# Mutating a minibinder against protein deglycase

A reactive cysteine marks this site on protein deglycase, the oxidation-sensitive protein also known as DJ-1. The binder is a helical miniprotein of 68 residues.

Target sequence: MAAKKALVILAKGAEEMETVIPVDLMRRAGMKVIVAGLSGKDPVQCSRDVLICPDASLEDATKEAPYDVIVLPGGNLGAQNLRESPQVKTLLKEQEKRKGLIAAICAGPTALLAHEISFGSKVTTHPGAKDKMMDGNHYTYTENRVEKDGIILTSRGPGTSFEFGLAIIAELMGKEVADQVKAPLIL

Starting binder: QRYADMFLSYSESDQRILLEEAKFAFSGEEYRRLRELARKGEDLTPEEREELDRMLREFKEGYIDKYV

Predicted complex (target, then binder):
């Protein structure tokens, strides 16, 4: 009945496609999507120098918790910033406790490792992030373009951003809604 | 030889994905050498394996860590 809510955490160095495509798709599905700047509301310089203006600071967006999904874009510098944030740790631990969906793409899943989220899950990443993700062997690695295990949904890179966003929609709103969003995209 | 060991443990598909990204990190001559070393796999001499490891370290630290 109520619209599903998504929090997309945008950090300096984020991958632009992995940020914008899921946001676009989730909004097409009728979700309320907040793009939250990790360090405030100022424009965020992404991995290919596109400036993206957040909807809110992460500090303010956190006041609107809970979210039906927390989304972690990749970009290796962006993922590093997510790994180093105590605020991200708090949000992810709370989401895990409530068994809410956490979705991460490319290098973004490495923030799950850093914050000790859902150890034992099957995950995928960009191959360039595999070494870091598998440090300590806390996860089971797959090469699926999208991987879902428990509350964790992961994907591989900018080219899987559409599949990633559609998988989030399918998890929260059902496959029929995801298919309706997909049909006019000309994929 | 940490970087070489990791790379050679990846599937052929994931190795190819990484090599395609490496095209943007290296000069044409360096890239051709990297591809040549990667193709040898288990046929690498100890010297060639050390060279592959250095190139992959450079790739990770100079490009992957910054852009991927």
């Amino acid at each position: 009945m109520a619209a599903k809510k998504a929090l997309v955490i945008l950090a300096k160095g984020a991958e632009e496609m992995e940020t914008v495509i899921p946001v676009d798709l989730m909004r097409r599905a009728g979700m309320k999507v907040i793009v939250a700047g990790l360090s405030g509301k100022d424009p965020v310089q992404c991995s290919r120098d596109v400036l993206i203006c957040p909807d809110a600071s992460l500090e303010d967006a956190t006041k609107e918790a809970p979210y039906d999904v927390i989304v972690l874009p990749g970009g290796n510098l962006g993922a590093q910033n997510l790994r180093e944030s105590p605020q991200v740790k708090t949000l992810l631990k709370e989401q895990e406790k409530r068994k809410g969906l956490i979705a991460a793409i490319c290098a973004g899943p490495t923030a799950l490792l850093a914050h000790e989220i859902s150890f034992g899950s099957k995950v995928t990443t960009h191959p360039g992030a595999k070494d870091k993700m598998m440090d300590g062997n806390h996860y089971t690695y797959t090469e699926n373009r999208v991987e879902k295990d428990g509350i964790i949904l992961t994907s591989r890179g900018p080219g899987t951003s559409f599949e990633f966003g559609l998988a989030i929609i399918a998890e929260l709103m059902g496959k029929e809604v995801a298919d309706q969003v997909k049909a006019p995209l000309i994929l | 030889q940490r970087y070489a060991d990791m790379f050679l443990s990846y599937s052929e598909s994931d190795q190819r994905i990484l090599l395609e990204e490496a095209k943007f990190a290296f000069s044409g001559e360096e890239y051709r050498r990297l591809r040549e070393l990667a193709r040898k796999g288990e046929d690498l001499t100890p010297e060639e394996r050390e060279e592959l490891d250095r190139m992959l370290r450079e790739f990770k630290e100079g490009y992957i860590d910054k852009y991927v």

Besides that cysteine, Cys106, the target site includes a stretch from His126 to Asp131, the polar Asn76, and the charged Arg48, Glu143 and Arg156. All structures and outcomes here are computed predictions about the interface, not measurements.

Each design mutates the reference, meaning the best binder so far, initially the starting sequence. Mutated residues always belong to the binder.

## Design 1

Checked in silico, Asp65 to Asn, Lys66 to Arg and Tyr67 to Leu look like a large downgrade. In the reference, binder Asp65 and Tyr67 make backbone hydrogen bonds to target Asn76 and Arg48 respectively, while Lys66 has no steady partner. Tyr67 also rests against that arginine, so losing its ring may matter, but the mutant cannot be placed reliably enough to tell.

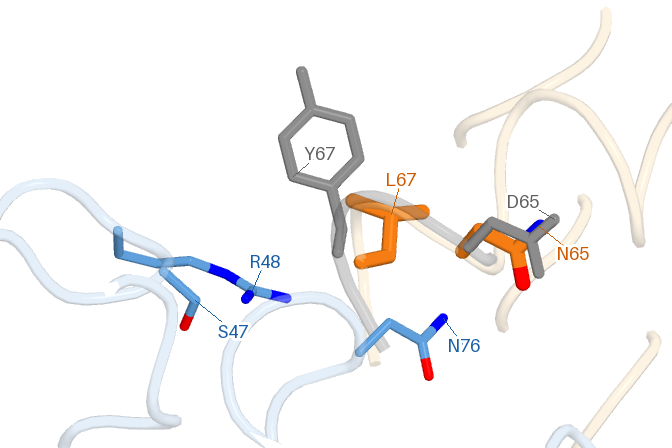
Tyr67 to Leu and Asp65 to Asn near target Ser47, Arg48 and Asn76, with old side chains gray, new ones orange and target residues blue. In every panel, a dashed line is a polar contact in that particular model; some don't hold up in repeat predictions, and the text doesn't count them.

## Design 2

With Arg2 to Lys, Ser9 to Asn and Asp14 to Glu, the binder is predicted to underperform the reference badly. Of these positions, only Asp14 steadily engages the target, lying against Pro127 and Glu143 and forming a salt bridge with Arg156. No dependable complex emerges. Glutamate keeps the charge, but its extra length may fit poorly between an attracting arginine and a repelling glutamate.

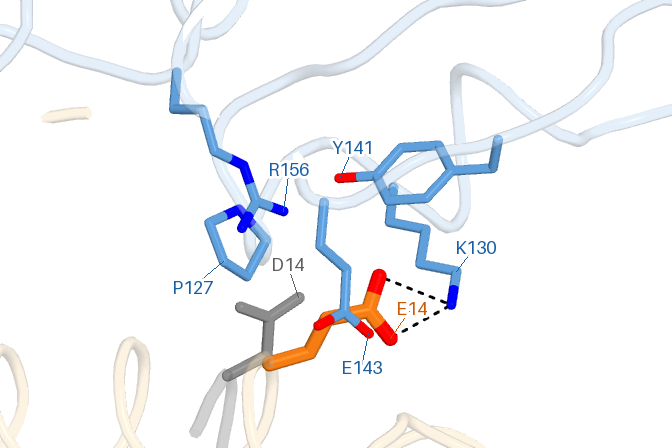
Asp14 to Glu, with target Pro127, Glu143 and Arg156.

## Design 3

Arg2 to Lys, Asp14 to Ala and Asp65 to Ile are likely, relative to the reference, very detrimental to binding. Alanine cannot keep the salt bridge to target Arg156, and isoleucine brings a branched hydrocarbon beside the target's polar Asn76. Either could explain why the binder's placement becomes uncertain.

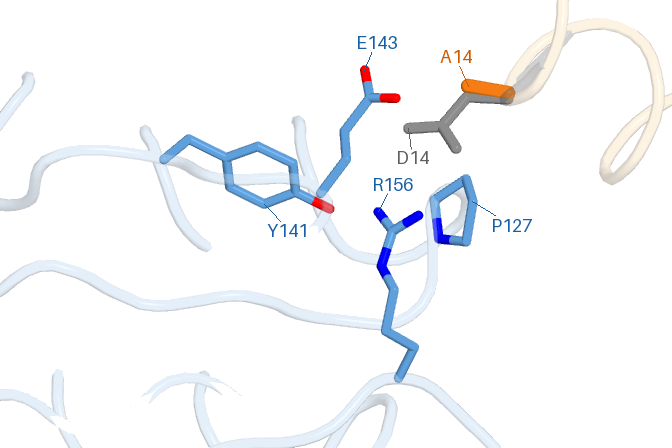
Asp14 to Ala, laid onto the reference pose, with target Pro127, Glu143 and Arg156.

## Design 4

Taken together, Met6 to Arg, Tyr10 to Trp and Val68 to His appear to strongly disfavor binding in the model. The original residues lean on target Asp131, Lys130 and His126 respectively, and binder Val68 also hydrogen bonds, backbone to backbone, with target Asn76. All the replacements are larger, so crowding is plausible, though there is no trustworthy structure to confirm it.

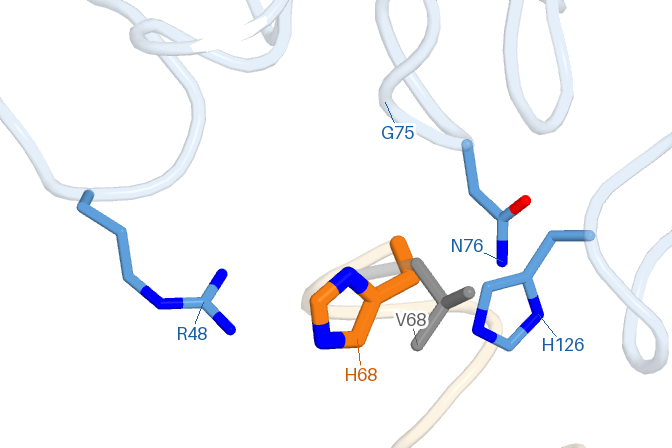
Val68 to His, with target Arg48, Gly75, Asn76 and His126.

## Design 5

Upon mutating Glu21 to Met, the complex is predicted to form far less readily. Binder Glu21, in helix 2, only grazes target Arg48 and His126, yet its replacement leaves no well-defined binding mode. The contacts do not explain so large an effect, although longer-range attraction to the arginine may contribute.

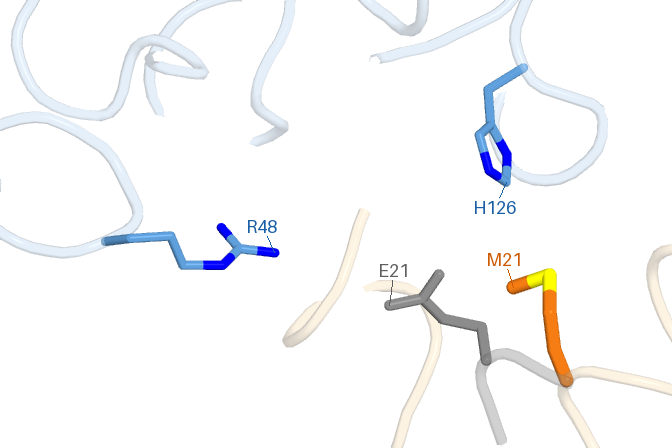
Glu21 to Met, with target Arg48 and His126.

## Design 6

Checked in silico, Met6 to Gln, Tyr10 to Asp and Pro46 to Leu look like a downgrade. Binder Gln6 keeps methionine's contact with target Asp131, and position 46 has no steady contact either way. Binder Asp10 trades tyrosine's packing against target Lys130 for a salt bridge. This lysine may prefer a neighbor that covers its hydrocarbon stem, though the other mutations could share the blame.

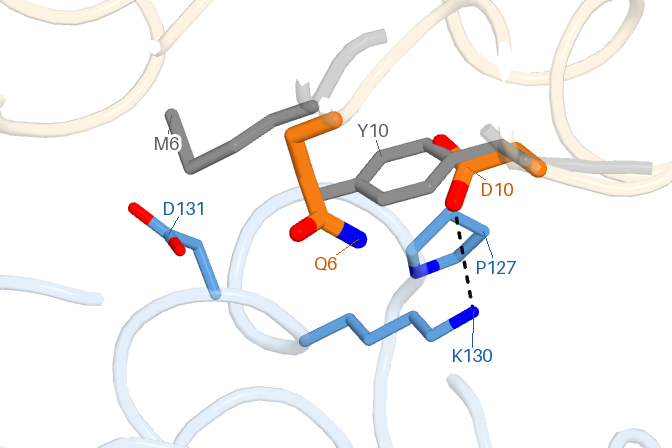
Tyr10 to Asp and Met6 to Gln, with target Pro127, Lys130 and Asp131.

## Design 7

With Ser11 to Arg, the modelled binder falls far short of the reference. Binder Ser11, in the loop before helix 2, hydrogen bonds to target Glu143. Arginine could in principle pair with that acid, but no convincing complex results, which suggests that a small polar group fits here better than a long cation.

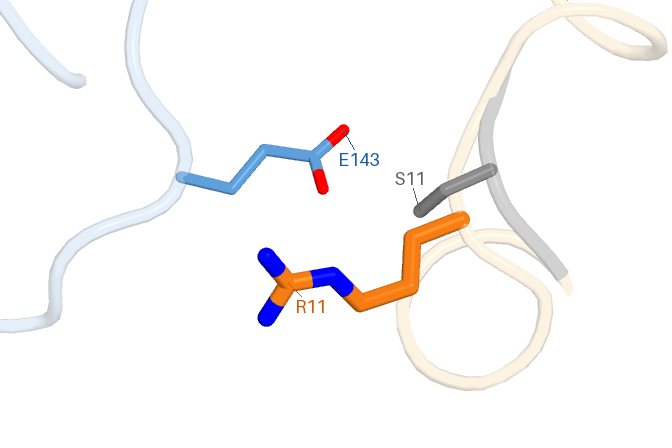
Ser11 to Arg, with target Glu143.

## Design 8

Tyr10 to Asn, Asp14 to Asn and Leu18 to Phe are expected to be highly detrimental to binding. The asparagines remove the ring lying on target Lys130 and the charge paired with target Arg156, while phenylalanine adds bulk where leucine meets target Pro127. The binder's position is unresolved, and these possible costs cannot be separated.

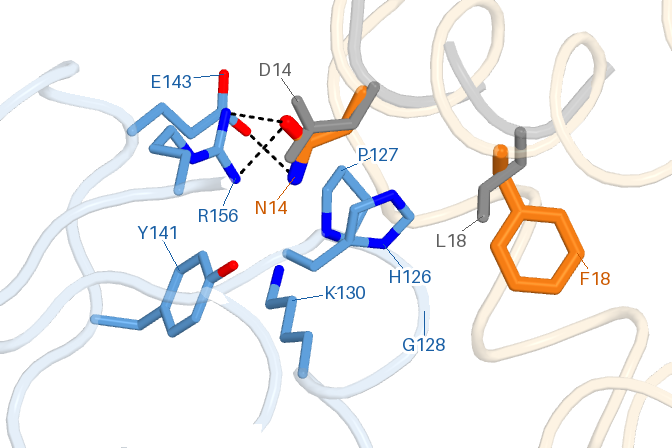
Asp14 to Asn and Leu18 to Phe, with target Pro127, Glu143 and Arg156.

## Design 9

Taken together, Tyr3 to Arg, Tyr10 to Leu and Glu47 to Gly appear to favor binding in the model. Binder Arg3, in helix 1, forms a salt bridge with target Asp131, where tyrosine had no lasting contact. Leucine preserves the packing against target Lys130, and binder position 47 stays unengaged. Elsewhere, binder Asp65 loses its backbone hydrogen bond to target Asn76. The new charge pair is a plausible source of the gain, but it is not tested alone. All three mutations carry forward into the new reference.

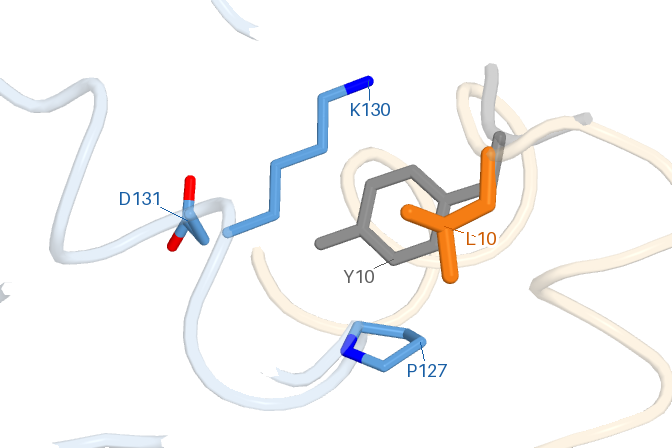
Tyr10 to Leu, with target Pro127, Lys130 and Asp131.

## Design 10

Upon mutating Arg2 to Lys, Asp5 to Glu and Arg32 to Ala, the complex is predicted to form about as readily. In the current reference, binder Arg2 also has a salt bridge to target Asp131, which lysine gives up. The other two positions lack steady contacts before and after. Binder Arg3 may make the lost bridge dispensable. The reference stands.

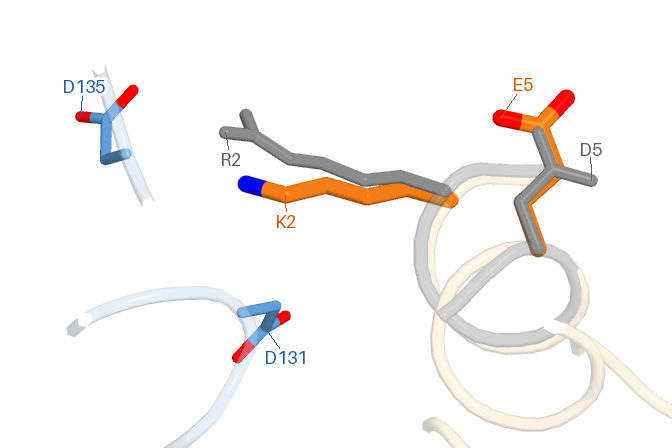
Arg2 to Lys and Asp5 to Glu, with target Asp131 and Asp135.

## Design 11

Checked in silico, Met6 to Gln, Arg32 to Ala and Asp43 to Asn look like a wash, and none is kept. Glutamine sits against target Asp131 as methionine does, and the other positions remain without a regular partner. This tolerance suggests that the loss in design 6 comes from position 10 or 46, although the background differs.

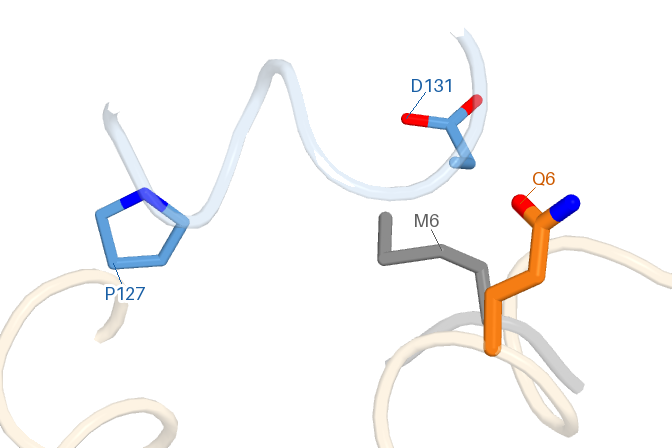
Met6 to Gln, with target Pro127 and Asp131.

## Design 12

With Leu10 to Val, Asp14 to Leu and Ile64 to Val, the binder is predicted to trail the reference by a wide margin. The valines shorten side chains that lie against target Lys130 and just brush target Asn76, respectively. Leucine at 14 resembles aspartate in shape but cannot pair with target Arg156. That seems the likeliest cost, though the model offers no reliable arrangement to inspect.

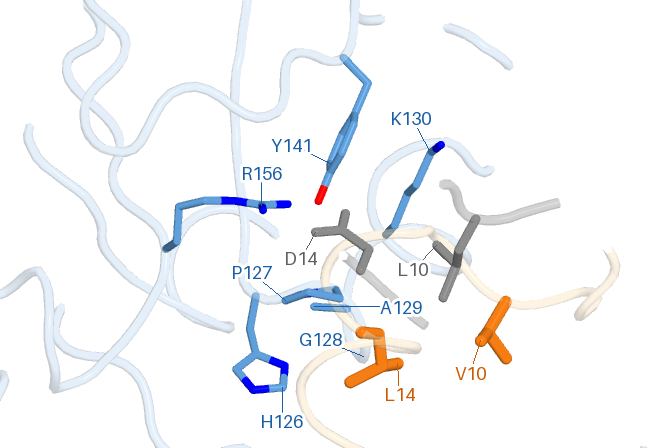
Asp14 to Leu and Leu10 to Val, laid onto the reference pose, with target Pro127, Lys130 and Arg156.

## Design 13

Ile17 to Val, Asp65 to Arg and Tyr67 to Asn are likely, by computation, very detrimental to binding. They trim a side chain resting on target Pro127, reverse the charge of a hydrogen-bond partner of target Asn76, and remove the ring beside target Arg48. The mutant has no settled placement. As in design 1, disturbing the end of helix 4 may be costly.

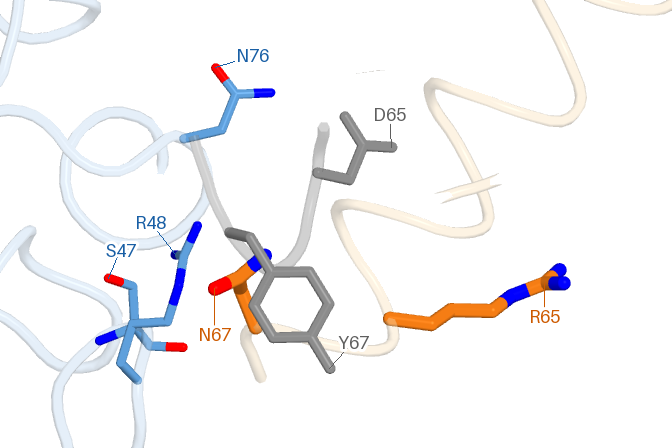
Tyr67 to Asn and Asp65 to Arg, laid onto the reference pose, with target Ser47, Arg48 and Asn76.

## Design 14

Taken on its own, Lys60 to Tyr appears to favor binding in the model. The lysine, in helix 4, has no steady contact, whereas tyrosine lies against target Gly128 and hydrogen bonds to its backbone. Glycine has no side chain, so it leaves the main chain accessible to a flat ring, which probably explains the gain. This design becomes the reference.

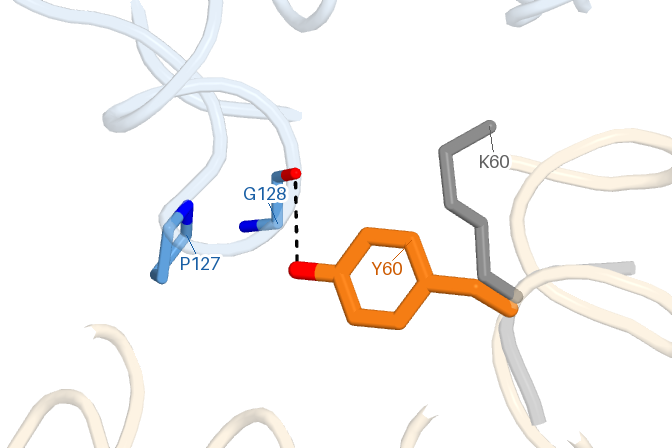
Lys60 to Tyr, with target Pro127 and Gly128.

## Design 15

Upon mutating Met6 to Leu, Leu10 to Tyr and Lys23 to Arg, the complex is predicted to form more readily. Binder Leu10 by now only skims target Pro127 and Lys130, and the restored tyrosine packs against that lysine again. However, binder Leu6 has less contact with target Asp131 than methionine did, position 23 stays unengaged, and binder Tyr60 loses its hydrogen bond to target Gly128. Better coverage of the lysine may outweigh these losses, but no mutation is isolated. All three enter the reference.

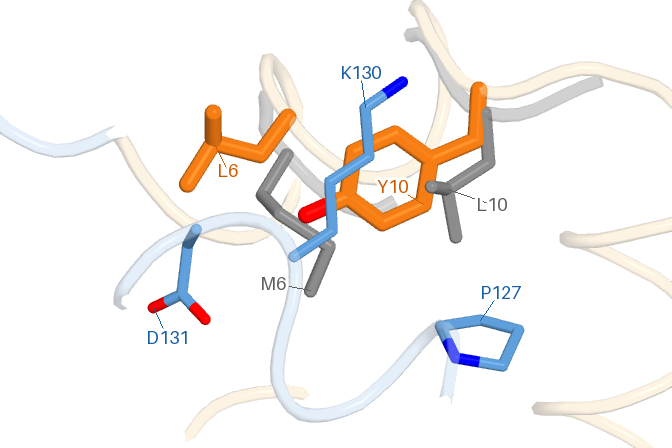
Leu10 to Tyr and Met6 to Leu, with target Pro127, Lys130 and Asp131.

## Design 16

Checked in silico, Asp14 to Phe, Ile17 to His and Ile64 to Tyr look like a severe downgrade. In the reference, the first two positions meet target Pro127 and the third meets target Gly128. Rings may overfill this region, and phenylalanine forfeits the salt bridge to target Arg156. The bound geometry is too uncertain to say more.

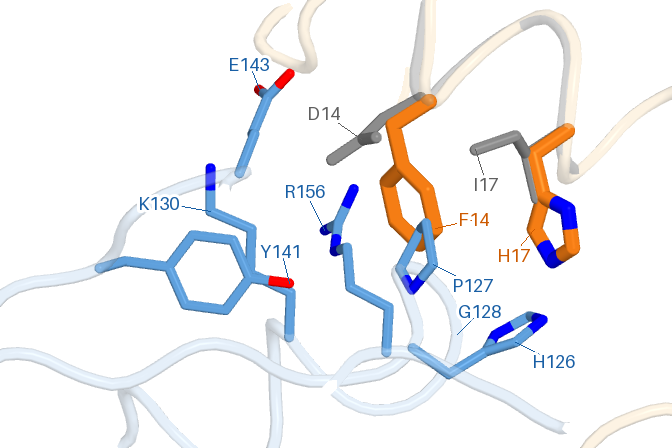
Asp14 to Phe and Ile17 to His, laid onto the reference pose, with target Pro127, Glu143 and Arg156.

## Design 17

With Tyr60 to Thr, the modelled binder greatly underperforms the reference. Tyrosine covers target Gly128, while the shorter threonine makes no steady contact. Because the tyrosine's hydrogen bond is already absent in this reference, its value probably lies in the reach and packing of the ring.

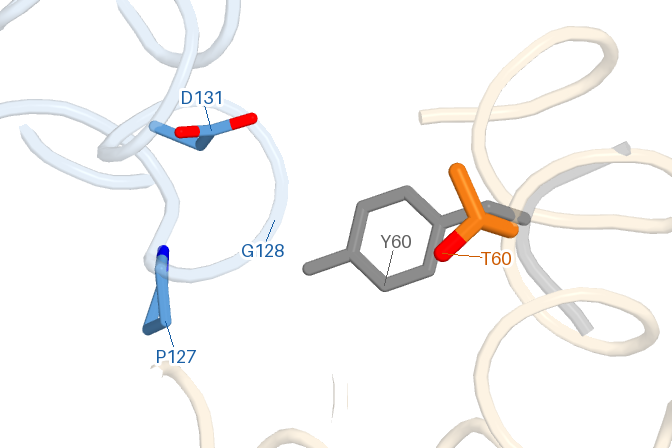
Tyr60 to Thr, with target Pro127, Gly128 and Asp131.

## Design 18

Asp14 to Tyr, Ile64 to Asn and Val68 to Ile are expected to be strongly detrimental to binding. They remove the charge facing target Arg156, make the contact with target Gly128 polar, and enlarge the terminal residue beside target His126. No credible pose remains, and any of the three may contribute.

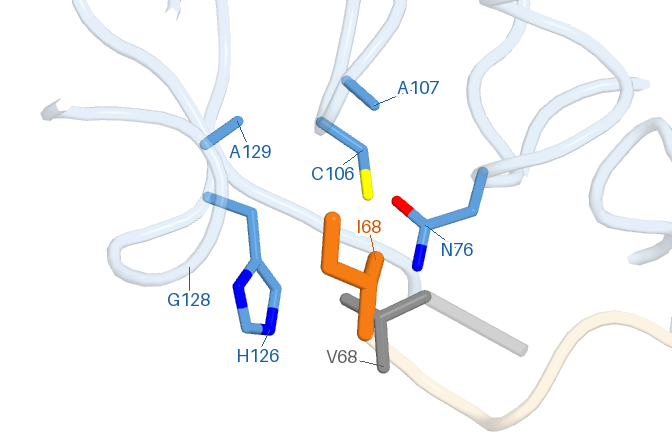
Val68 to Ile, with target Asn76, Cys106 and His126.

## What this target wants from a binder

The best overall is design 15, which is predicted to be far better than the start and has a confidently modelled interface. It carries Tyr3 to Arg, Met6 to Leu, Lys23 to Arg, Glu47 to Gly and Lys60 to Tyr, with position 10 back at its original tyrosine.

Final binder: QRRADLFLSYSESDQRILLEEARFAFSGEEYRRLRELARKGEDLTPGEREELDRMLREFYEGYIDKYV

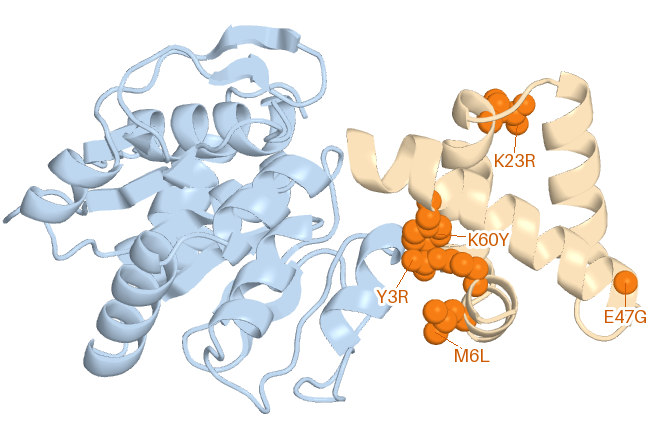
The final complex, with the target pale blue, the binder pale orange and side chains that differ from the start as orange spheres.

The predictions favor close packing over target Pro127 and Gly128, with binder Ile17 and Leu18 on the proline and binder Tyr60 and Ile64 on the glycine. The ring at position 60 has the most direct support, from single mutations that add and remove it. Beside target Lys130, binder position 10 appears to suit a packing side chain, tyrosine or leucine.

Around this patch, the favored polar pairs are binder Asp14 with target Arg156, binder Ser11 with target Glu143, and binder Arg3 with target Asp131. Every design that replaces Asp14 fares far worse, although each carries other mutations too. At the binder's tail, Tyr67 makes a backbone hydrogen bond to target Arg48, while Val68 bonds to the backbone of target Gly75 and Asn76 and rests against target His126.

The predictions argue against arginine at position 11, methionine in place of the lightly contacting Glu21, and a short side chain at 60. More tentatively, they disfavor changing the length or charge of Asp14, exchanging packing at position 10 for a salt bridge, and reworking the tail.